# Substitutions in a minibinder against a BrnT family toxin

The target was a BrnT family toxin from Pseudomonadota.

Target sequence: MNFTWNDAKRQANLKKHGLDFADASRVFAGHTLTCPDTRFSYGEARFSTVGLLGVEVVVIAHTETEDTMQVISMRKAERHEREYYFASL

Starting binder sequence: SERMRKLRIGFSKLMLMAKNVKQAKFFAIFFLADDFGDYPHEIIDKAVAKFNPVLDKKAKGEISDEQFHEKMMAIFDEVLKDVEEWDKANQ

Backbone model:
Amino acid sequence: MNFTWNDAKRQANLKKHGLDFADASRVFAGHTLTCPDTRFSYGEARFSTVGLLGVEVVVIAHTETEDTMQVISMRKAERHEREYYFASL
Amino acid sequence: SERMRKLRIGFSKLMLMAKNVKQAKFFAIFFLADDFGDYPHEIIDKAVAKFNPVLDKKAKGEISDEQFHEKMMAIFDEVLKDVEEWDKANQ
């Protein structure tokens, strides 16, 4: 799996959330759950994936082709998301 | 609004895509957090508290697929109303 991103978005996300898109491969190497994005306004298929980055539960917004994943955003999980993630293990 | 209408359609589609109760809960919680995570936490807390008994009844076979979808959409409509009221009060 190849990971790509817009560099300006990477820097903005790092500033806003303290999370680096370059660490997405570490998240996807562990236990993850993926939800499709059914919002009409995006225009292209998007997904939200919850997983671990170190001790932090994170949520990654991304697209995906057969061999490439474009990272759009990374944020810390909300309380109910964390609870769900740990219960699913 | 047009945004709220699109969100309602998105949530409806997502609930129909869920293959089981576990996935429906996953989808519902993460949809709310993605769209409304910056709102007062009470909005999502209240919704999750209402989702749980509906999910339990569906898991036990006590309600139909149609009743499940209707009840989940009713709770989501309450979230949209709460978000709208918050936005009006804080503009």
């Amino acid at each position: 799996m190849n990971f790509t991103w817009n560099d300006a978005k990477r820097q903005a996300n790092l500033k806003k959330h303290g999370l680096d898109f370059a660490d997405a491969s570490r998240v996807f190497a562990g236990h993850t759950l993926t939800c499709p994005d059914t919002r009409f306004s995006y225009g292209e298929a998007r997904f939200s994936t919850v997983g671990l980055l170190g001790v932090e539960v994170v949520v990654i917004a991304h697209t995906e082709t057969e061999d490439t994943m474009q990272v759009i955003s990374m944020r810390k999980a909300e309380r109910h998301e964390r609870e769900y993630y740990f219960a699913s293990l | 609004s047009e945004r709220m209408r699109k969100l309602r359609i998105g949530f409806s589609k997502l609930m129909l895509m869920a293959k089981n109760v576990k996935q429906a809960k996953f989808f519902a919680i993460f949809f709310l957090a993605d769209d409304f995570g910056d709102y007062p936490h009470e909005i999502i807390d209240k919704a999750v508290a209402k989702f749980n008994p509906v999910l339990d009844k569906k898991a036990k076979g006590e309600i139909s697929d149609e009743q499940f979808h209707e009840k989940m959409m009713a709770i989501f409509d309450e979230v949209l109303k709460d978000v709208e009221e918050w936005d009006k009060a804080n503009q």

All structures and binding effects described here came from computation, not measurement.

## Step 1: Phe26Val/Asp45Val

In the starting design, the first template, binder Phe26 lay against target Leu33, Thr34, Cys35, Val50 and Tyr84, while binder Asp45 formed a salt bridge with target Arg79 and a hydrogen bond with His80. Changing both to valine gave what was predicted to be a far worse binder. No reliable pose emerged. Losing either the broad aromatic surface or the polar anchor could have been responsible.

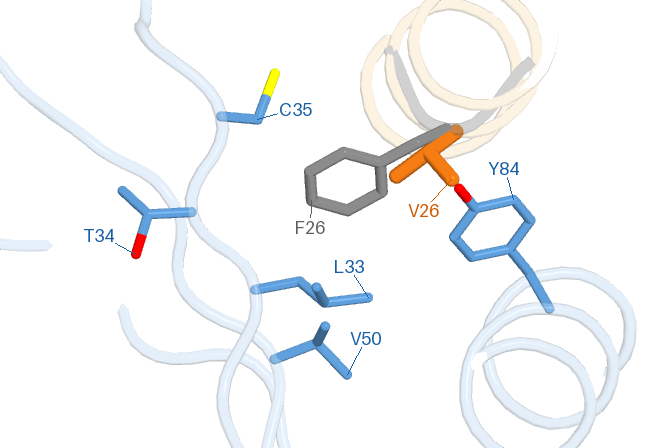
Phe26Val overlaid on the template's pose near target Leu33, Thr34, Cys35, Val50 and Tyr84, with the old side chain gray, the new one orange and target residues blue. Dashes in these pictures mark polar contacts in a single prediction; only those that persist from model to model count as bonds in the text.

## Step 2: Lys25Asn/Phe30Tyr

Binder Lys25 rested on target Tyr84, and binder Phe30 on target Val50, Val59, Glu81 and Tyr84. These substitutions were predicted to be detrimental to binding. Asn25 kept its contact, but Tyr30 left Val50 and Tyr84 and hydrogen-bonded to target Ser48, which lost its bond to binder Asp34. The hydroxyl may have competed for an already satisfied partner at the cost of hydrophobic packing.

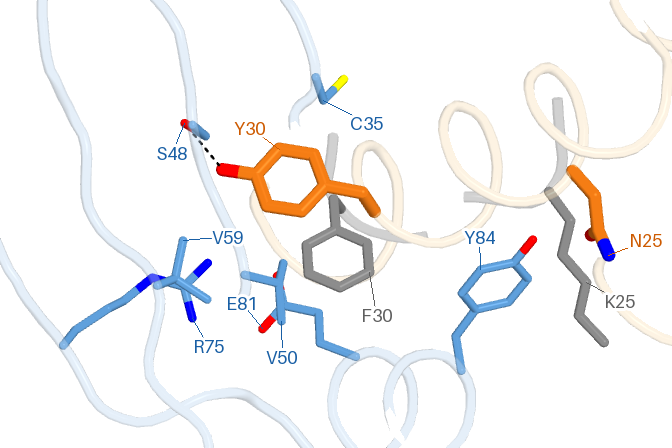
Lys25Asn/Phe30Tyr with target Ser48, Val50, Val59, Glu81 and Tyr84.

## Step 3: Ile44Tyr

Ile44, in the binder's third helix, only grazed target Glu78 and His80. The tyrosine variant showed greatly reduced predicted binding. Its ring did settle against His80, and the contacts did not explain the loss.

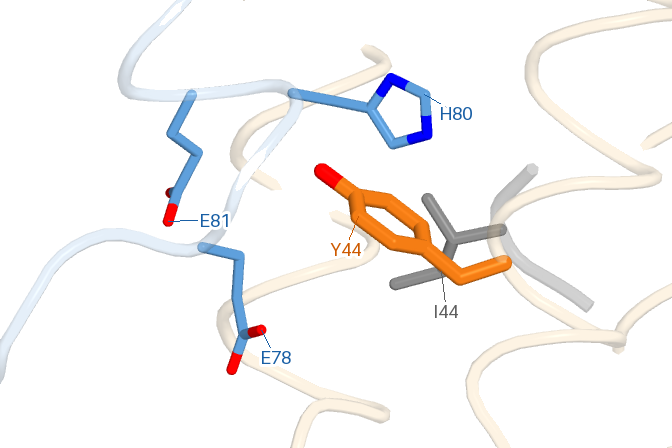
Ile44Tyr beside target Glu78, His80 and Glu81.

## Step 4: Asp35Gln/Val48Ser

Binder Asp35 was salt-bridged to target Arg39, and binder Val48 leaned on target His80. The computed effect of this pair was strongly unfavorable. Gln35 lay along Arg39 without the charge pairing, Ser48 made no lasting contact, and binder Ile29 came away from target His80 and Glu81. A small polar residue probably supported that patch poorly, although Gln35 may have contributed.

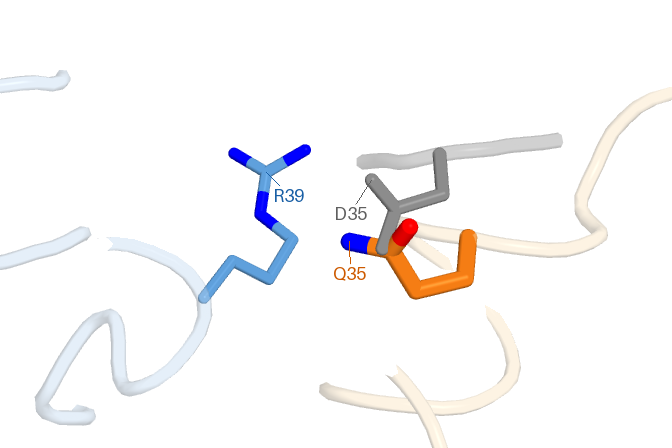
Asp35Gln next to target Arg39.

## Step 5: Lys25Ile/Phe31Ser

Binder Lys25 touched target Tyr84, while binder Phe31 met target Arg39 through packing and a backbone hydrogen bond. The prediction for this pair was a much poorer binder. It could not be placed on the target with confidence. Serine may have removed too much packing surface, or branched isoleucine may have been a poor replacement for lysine's flexible chain.

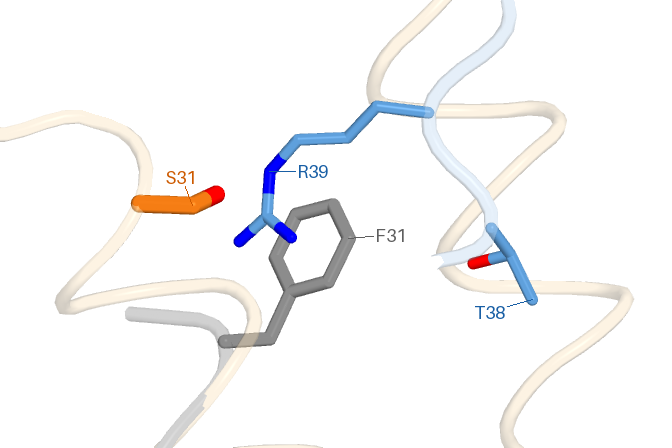
Phe31Ser overlaid on the template's pose, with target Thr38 and Arg39.

## Step 6: Gly10Thr/Asp35Leu

Binder Gly10 made a backbone hydrogen bond to target Thr38, and binder Asp35 paired with neighboring target Arg39. Applied together, the substitutions were predicted to be highly detrimental. There was no dependable pose to inspect. Threonine might have crowded a close backbone approach, and leucine could not have offset the arginine's charge.

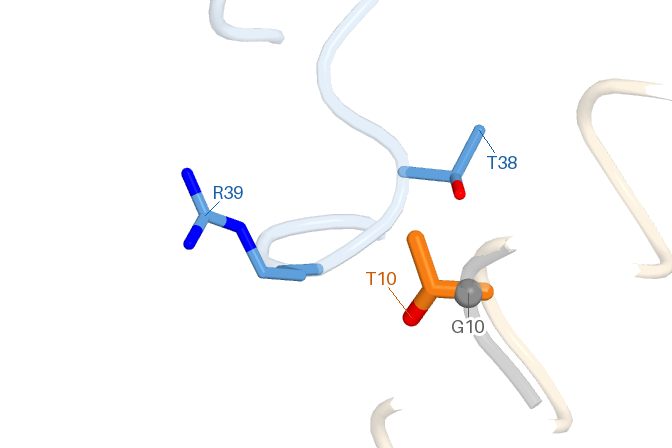
Gly10Thr near target Thr38 and Arg39.

## Step 7: Ile9Lys/Ala33Gly

Binder Ile9 had no persistent target contact, whereas binder Ala33 sat against target Glu78 and Glu81. This variant showed improved predicted binding and became the template. Lys9 also stayed clear of the target, Gly33 only brushed it, and binder Asp45 was no longer close to Glu78. Relief of that like-charge repulsion, or a more polar surface at position 9, may have helped.

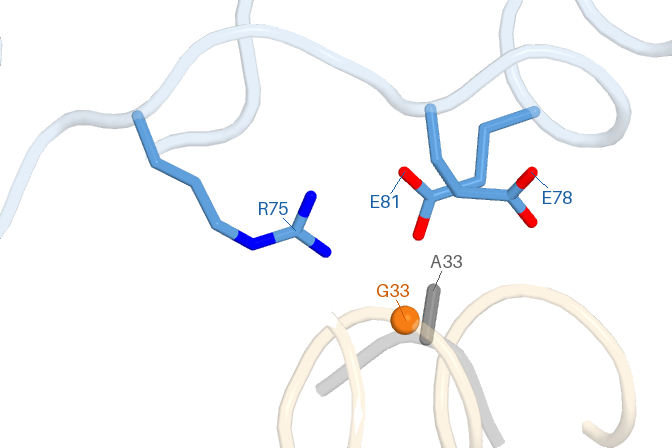
Ala33Gly with target Arg75, Glu78 and Glu81.

## Step 8: Lys25Ala

Binder Lys25 still lay against target Tyr84. The modelled effect of trimming it to alanine was strongly unfavorable. Ala25 scarcely reached the ring, and a salt bridge between binder Asp38 and target Lys16 disappeared. This single substitution suggested that lysine's long aliphatic stem was useful packing surface.

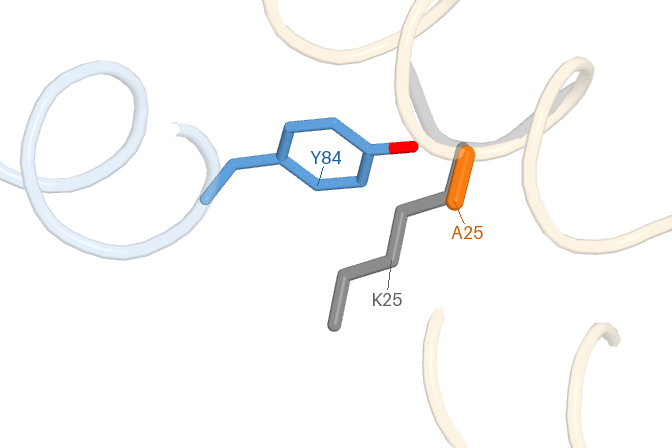
Lys25Ala beside target Tyr84.

## Step 9: Asp35Ser/Val48Ile

Binder Asp35 held its salt bridge to target Arg39, and binder Val48 contacted target His80. The new pair was predicted to give a far better binder and was carried forward. Ile48 stayed on His80, while Ser35 hardly touched Arg39. Binder Asp34 exchanged its own salt bridge with Arg39 for a backbone hydrogen bond, and binder Lys6 and Leu7 reached target Phe40. Serine may have let this target loop settle differently, and isoleucine may have covered the histidine better, but their shares could not be separated.

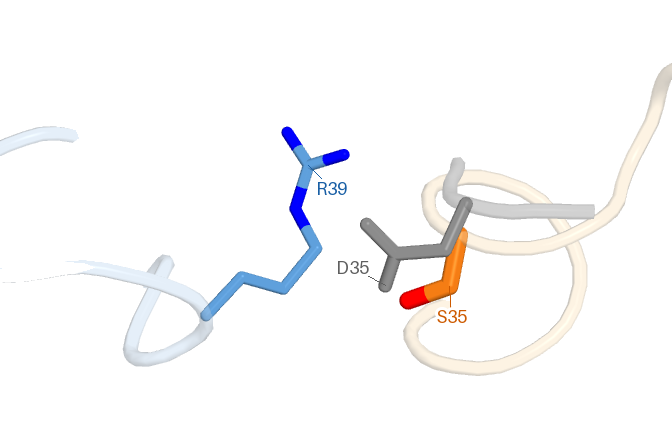
Asp35Ser next to target Arg39.

## Step 10: Asp34Thr

Binder Asp34 bonded to target Arg39 and Ser48 and formed a salt bridge with Arg75, but lay near the target's like-charged Glu81. Threonine here was predicted to be roughly neutral, and the template was kept. Thr34 touched Arg39 and hydrogen-bonded to Arg75. Reduced repulsion perhaps balanced the lost bonds.

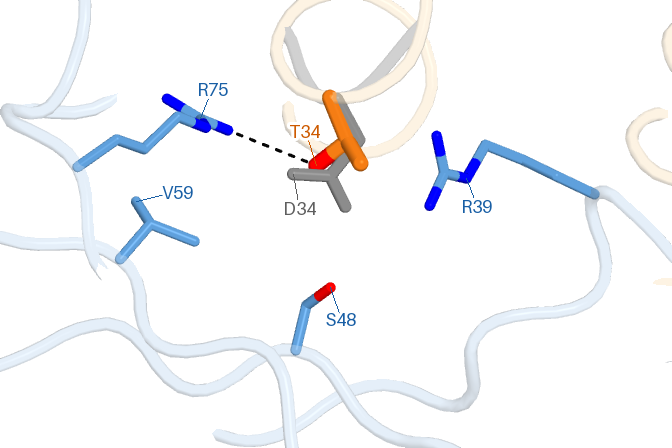
Asp34Thr among target Arg39, Ser48, Val59 and Arg75.

## Step 11: Lys22Ser/Lys25Ala

Both binder lysines engaged target Tyr84, Lys22 by a backbone hydrogen bond and Lys25 by packing. The double variant showed sharply reduced binding in the prediction. Ser22 only skimmed the tyrosine, Ala25 lost touch, and the contacts with target Phe40 vanished. Given step 8, Lys25Ala alone could have accounted for the drop.

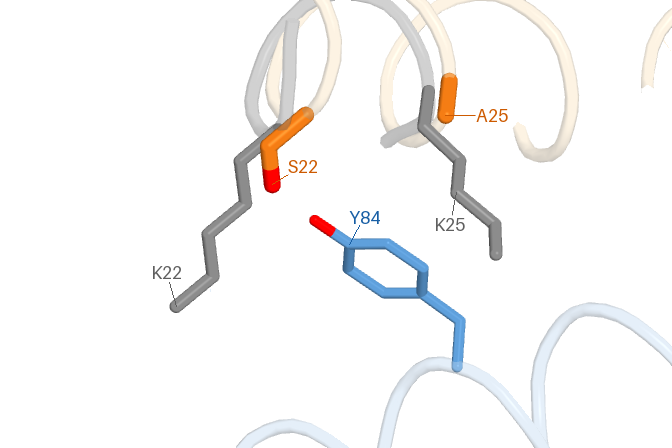
Lys22Ser/Lys25Ala around target Tyr84.

## Step 12: Ile44Leu/Asp45Asn

Binder Ile44 lightly touched target Glu78 and His80, while binder Asp45 bonded to target Arg79 and His80. The computed effect of these conservative substitutions was very unfavorable. Leu44 grazed only Glu78, and Asn45 hydrogen-bonded to both partners but could not form the salt bridge. Packing on target Phe40 was also lost. The missing charge was a plausible cause, though leucine's different shape could not be excluded.

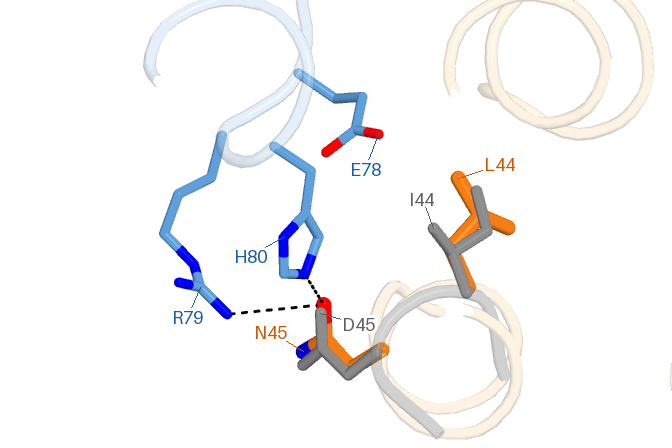
Ile44Leu/Asp45Asn with target Glu78, Arg79 and His80.

## Step 13: Phe30Met

Binder Phe30 contacted target Val50, Val59, Glu81 and Tyr84. Methionine was predicted to make a better binder and joined the template. Met30 gave up Tyr84 but added target Cys35 and Ser48, while binder Leu14 gained packing on target Cys35 and Thr38, and binder Phe26 on Val50. A flexible, nonpolar chain probably fitted the target's strands better than the rigid ring of phenylalanine or tyrosine.

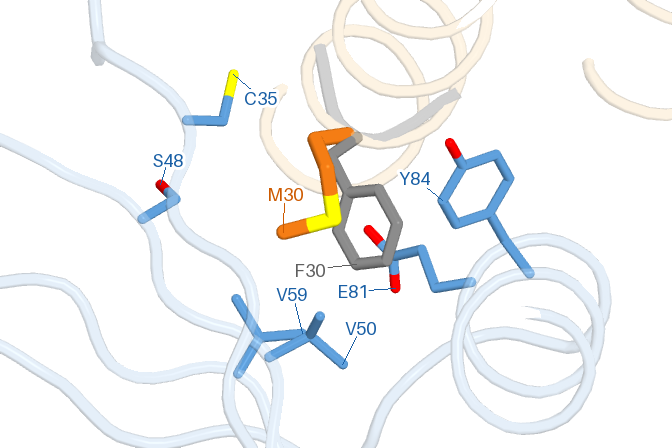
Phe30Met among target Cys35, Ser48, Val50, Val59, Glu81 and Tyr84.

## Step 14: Met17Val

Met17, in the binder's first helix, rested on target Pro36. Valine was predicted to be about neutral for binding and was not adopted. It no longer reached the proline, suggesting that this contact contributed little.

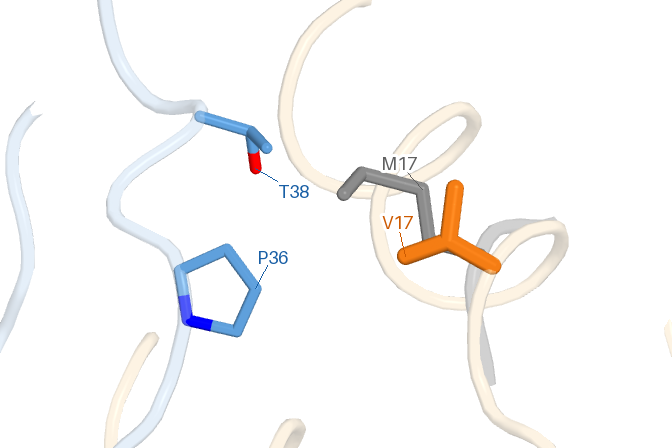
Met17Val near target Pro36 and Thr38.

## Step 15: Asp34Asn

Binder Asp34 still engaged target Arg39, Ser48 and Arg75, now close to two target acids, Asp37 and Glu81. The asparagine variant showed essentially unchanged predicted binding, so the template stood. Asn34 kept all three partners, with a hydrogen bond replacing the Arg75 salt bridge. As with threonine, the losses of attraction and repulsion may have cancelled.

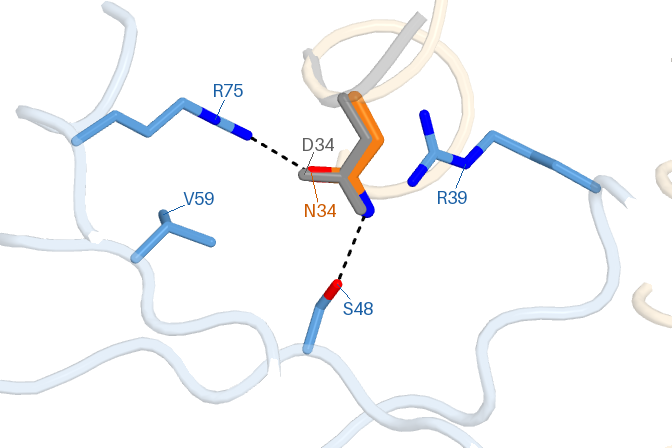
Asp34Asn with target Arg39, Ser48, Val59 and Arg75.

## Step 16: Phe31Gln/Asp34Asn

Binder Phe31 lay against target Arg39, which binder Asp34 engaged along with target Ser48 and Arg75. The modelled effect of this pair was about neutral, and neither substitution was kept. Asn34 behaved as before, and Gln31 stayed on Arg39 while hydrogen-bonding to target Thr38. An aromatic ring was apparently dispensable here.

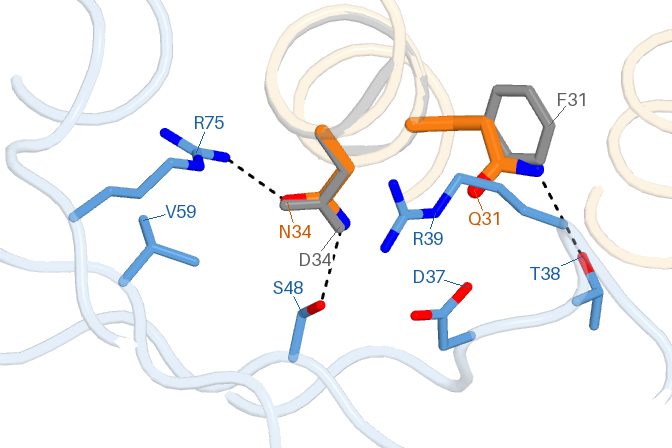
Phe31Gln/Asp34Asn with target Thr38, Arg39, Ser48 and Arg75.

## Step 17: Lys6Glu/Gly33Ala

Binder Lys6 leaned on target Phe40, and binder Gly33 brushed target Arg75, Glu78 and Glu81. The prediction was a roughly neutral change, leaving the template in place. Glu6 left Phe40, while Ala33 restored packing on both target glutamates. Either the effects offset each other or neither mattered much, so glycine's role in step 7 remained uncertain.

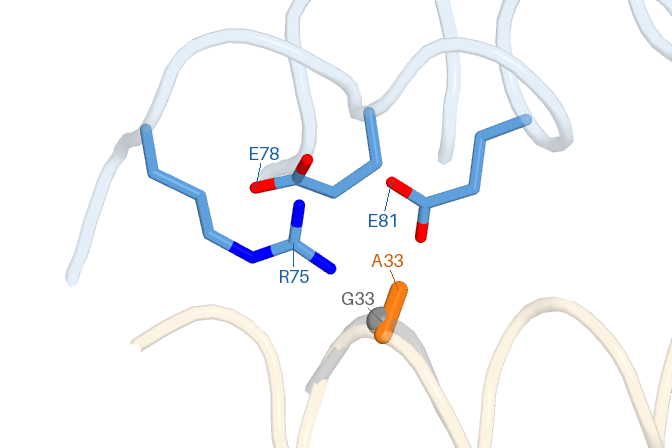
Gly33Ala beside target Arg75, Glu78 and Glu81.

## Step 18: Phe31His/Asp34Glu

Binder Phe31 and Asp34 shared target Arg39, with Asp34 also bonding to target Ser48 and Arg75. These replacements were predicted to be detrimental to binding. His31 stayed on Arg39 and Glu34 bridged both arginines, but binder Met30 lost target Val50 and binder Lys6 lost target Phe40. The longer acid may have disturbed nearby packing, though the histidine could have shared the blame.

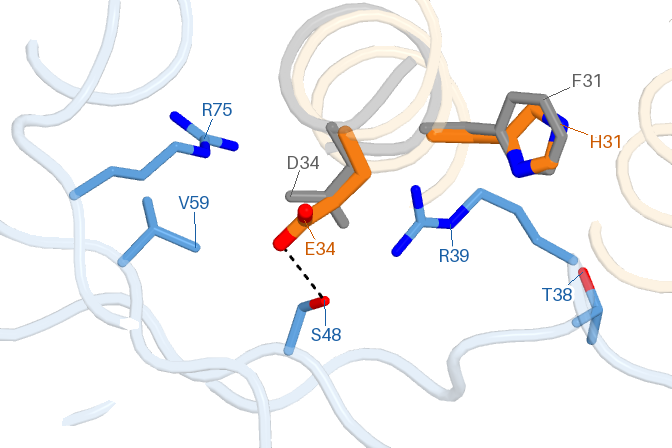
Phe31His/Asp34Glu with target Thr38, Arg39, Ser48 and Arg75.

## The final design and what the predictions favored

The best design was the template from step 13, carrying Ile9Lys/Phe30Met/Ala33Gly/Asp35Ser/Val48Ile. Its interface was modelled with confidence, and it was predicted to bind far better than the start.

Final binder sequence: SERMRKLRKGFSKLMLMAKNVKQAKFFAIMFLGDSFGDYPHEIIDKAIAKFNPVLDKKAKGEISDEQFHEKMMAIFDEVLKDVEEWDKANQ

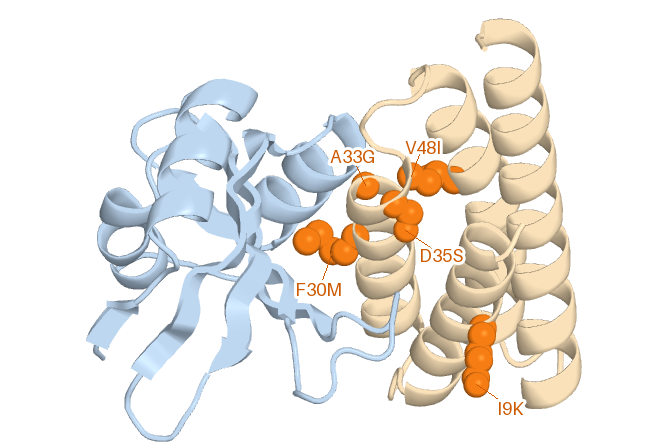
The whole final complex, with the target pale blue, the binder pale orange and side chains that differ from the start as orange spheres.

The predictions favored a hydrophobic center on the binder's second helix, with Phe26 and a flexible Met30 covering the target's strands around Cys35, Val50 and Val59. Beside it, they favored the long side chain of binder Lys25 against target Tyr84. On the binder's third helix, the preferred residues were an acid at 45 for target Arg79 and isoleucine at 48 for target His80, although the evidence for these, as for Phe26, came from paired substitutions.

Along the target's Thr38 to Phe40 loop, the favored binder had small residues, Gly10 and Ser35, and a side chain at 31 long enough to lie on target Arg39. Binder position 34 accepted aspartate, asparagine or threonine, all compact polar partners for target Arg75, and positions 6, 17 and 33 appeared tolerant.

The clearest things to avoid in the binder were alanine at 25 and tyrosine at 44. Pairs that shrank 26 or 48, neutralized 45, added a hydroxyl at 30 or lengthened 34 were also disfavored. Overall, the predictions seemed to reward a close fit more than additional salt bridges.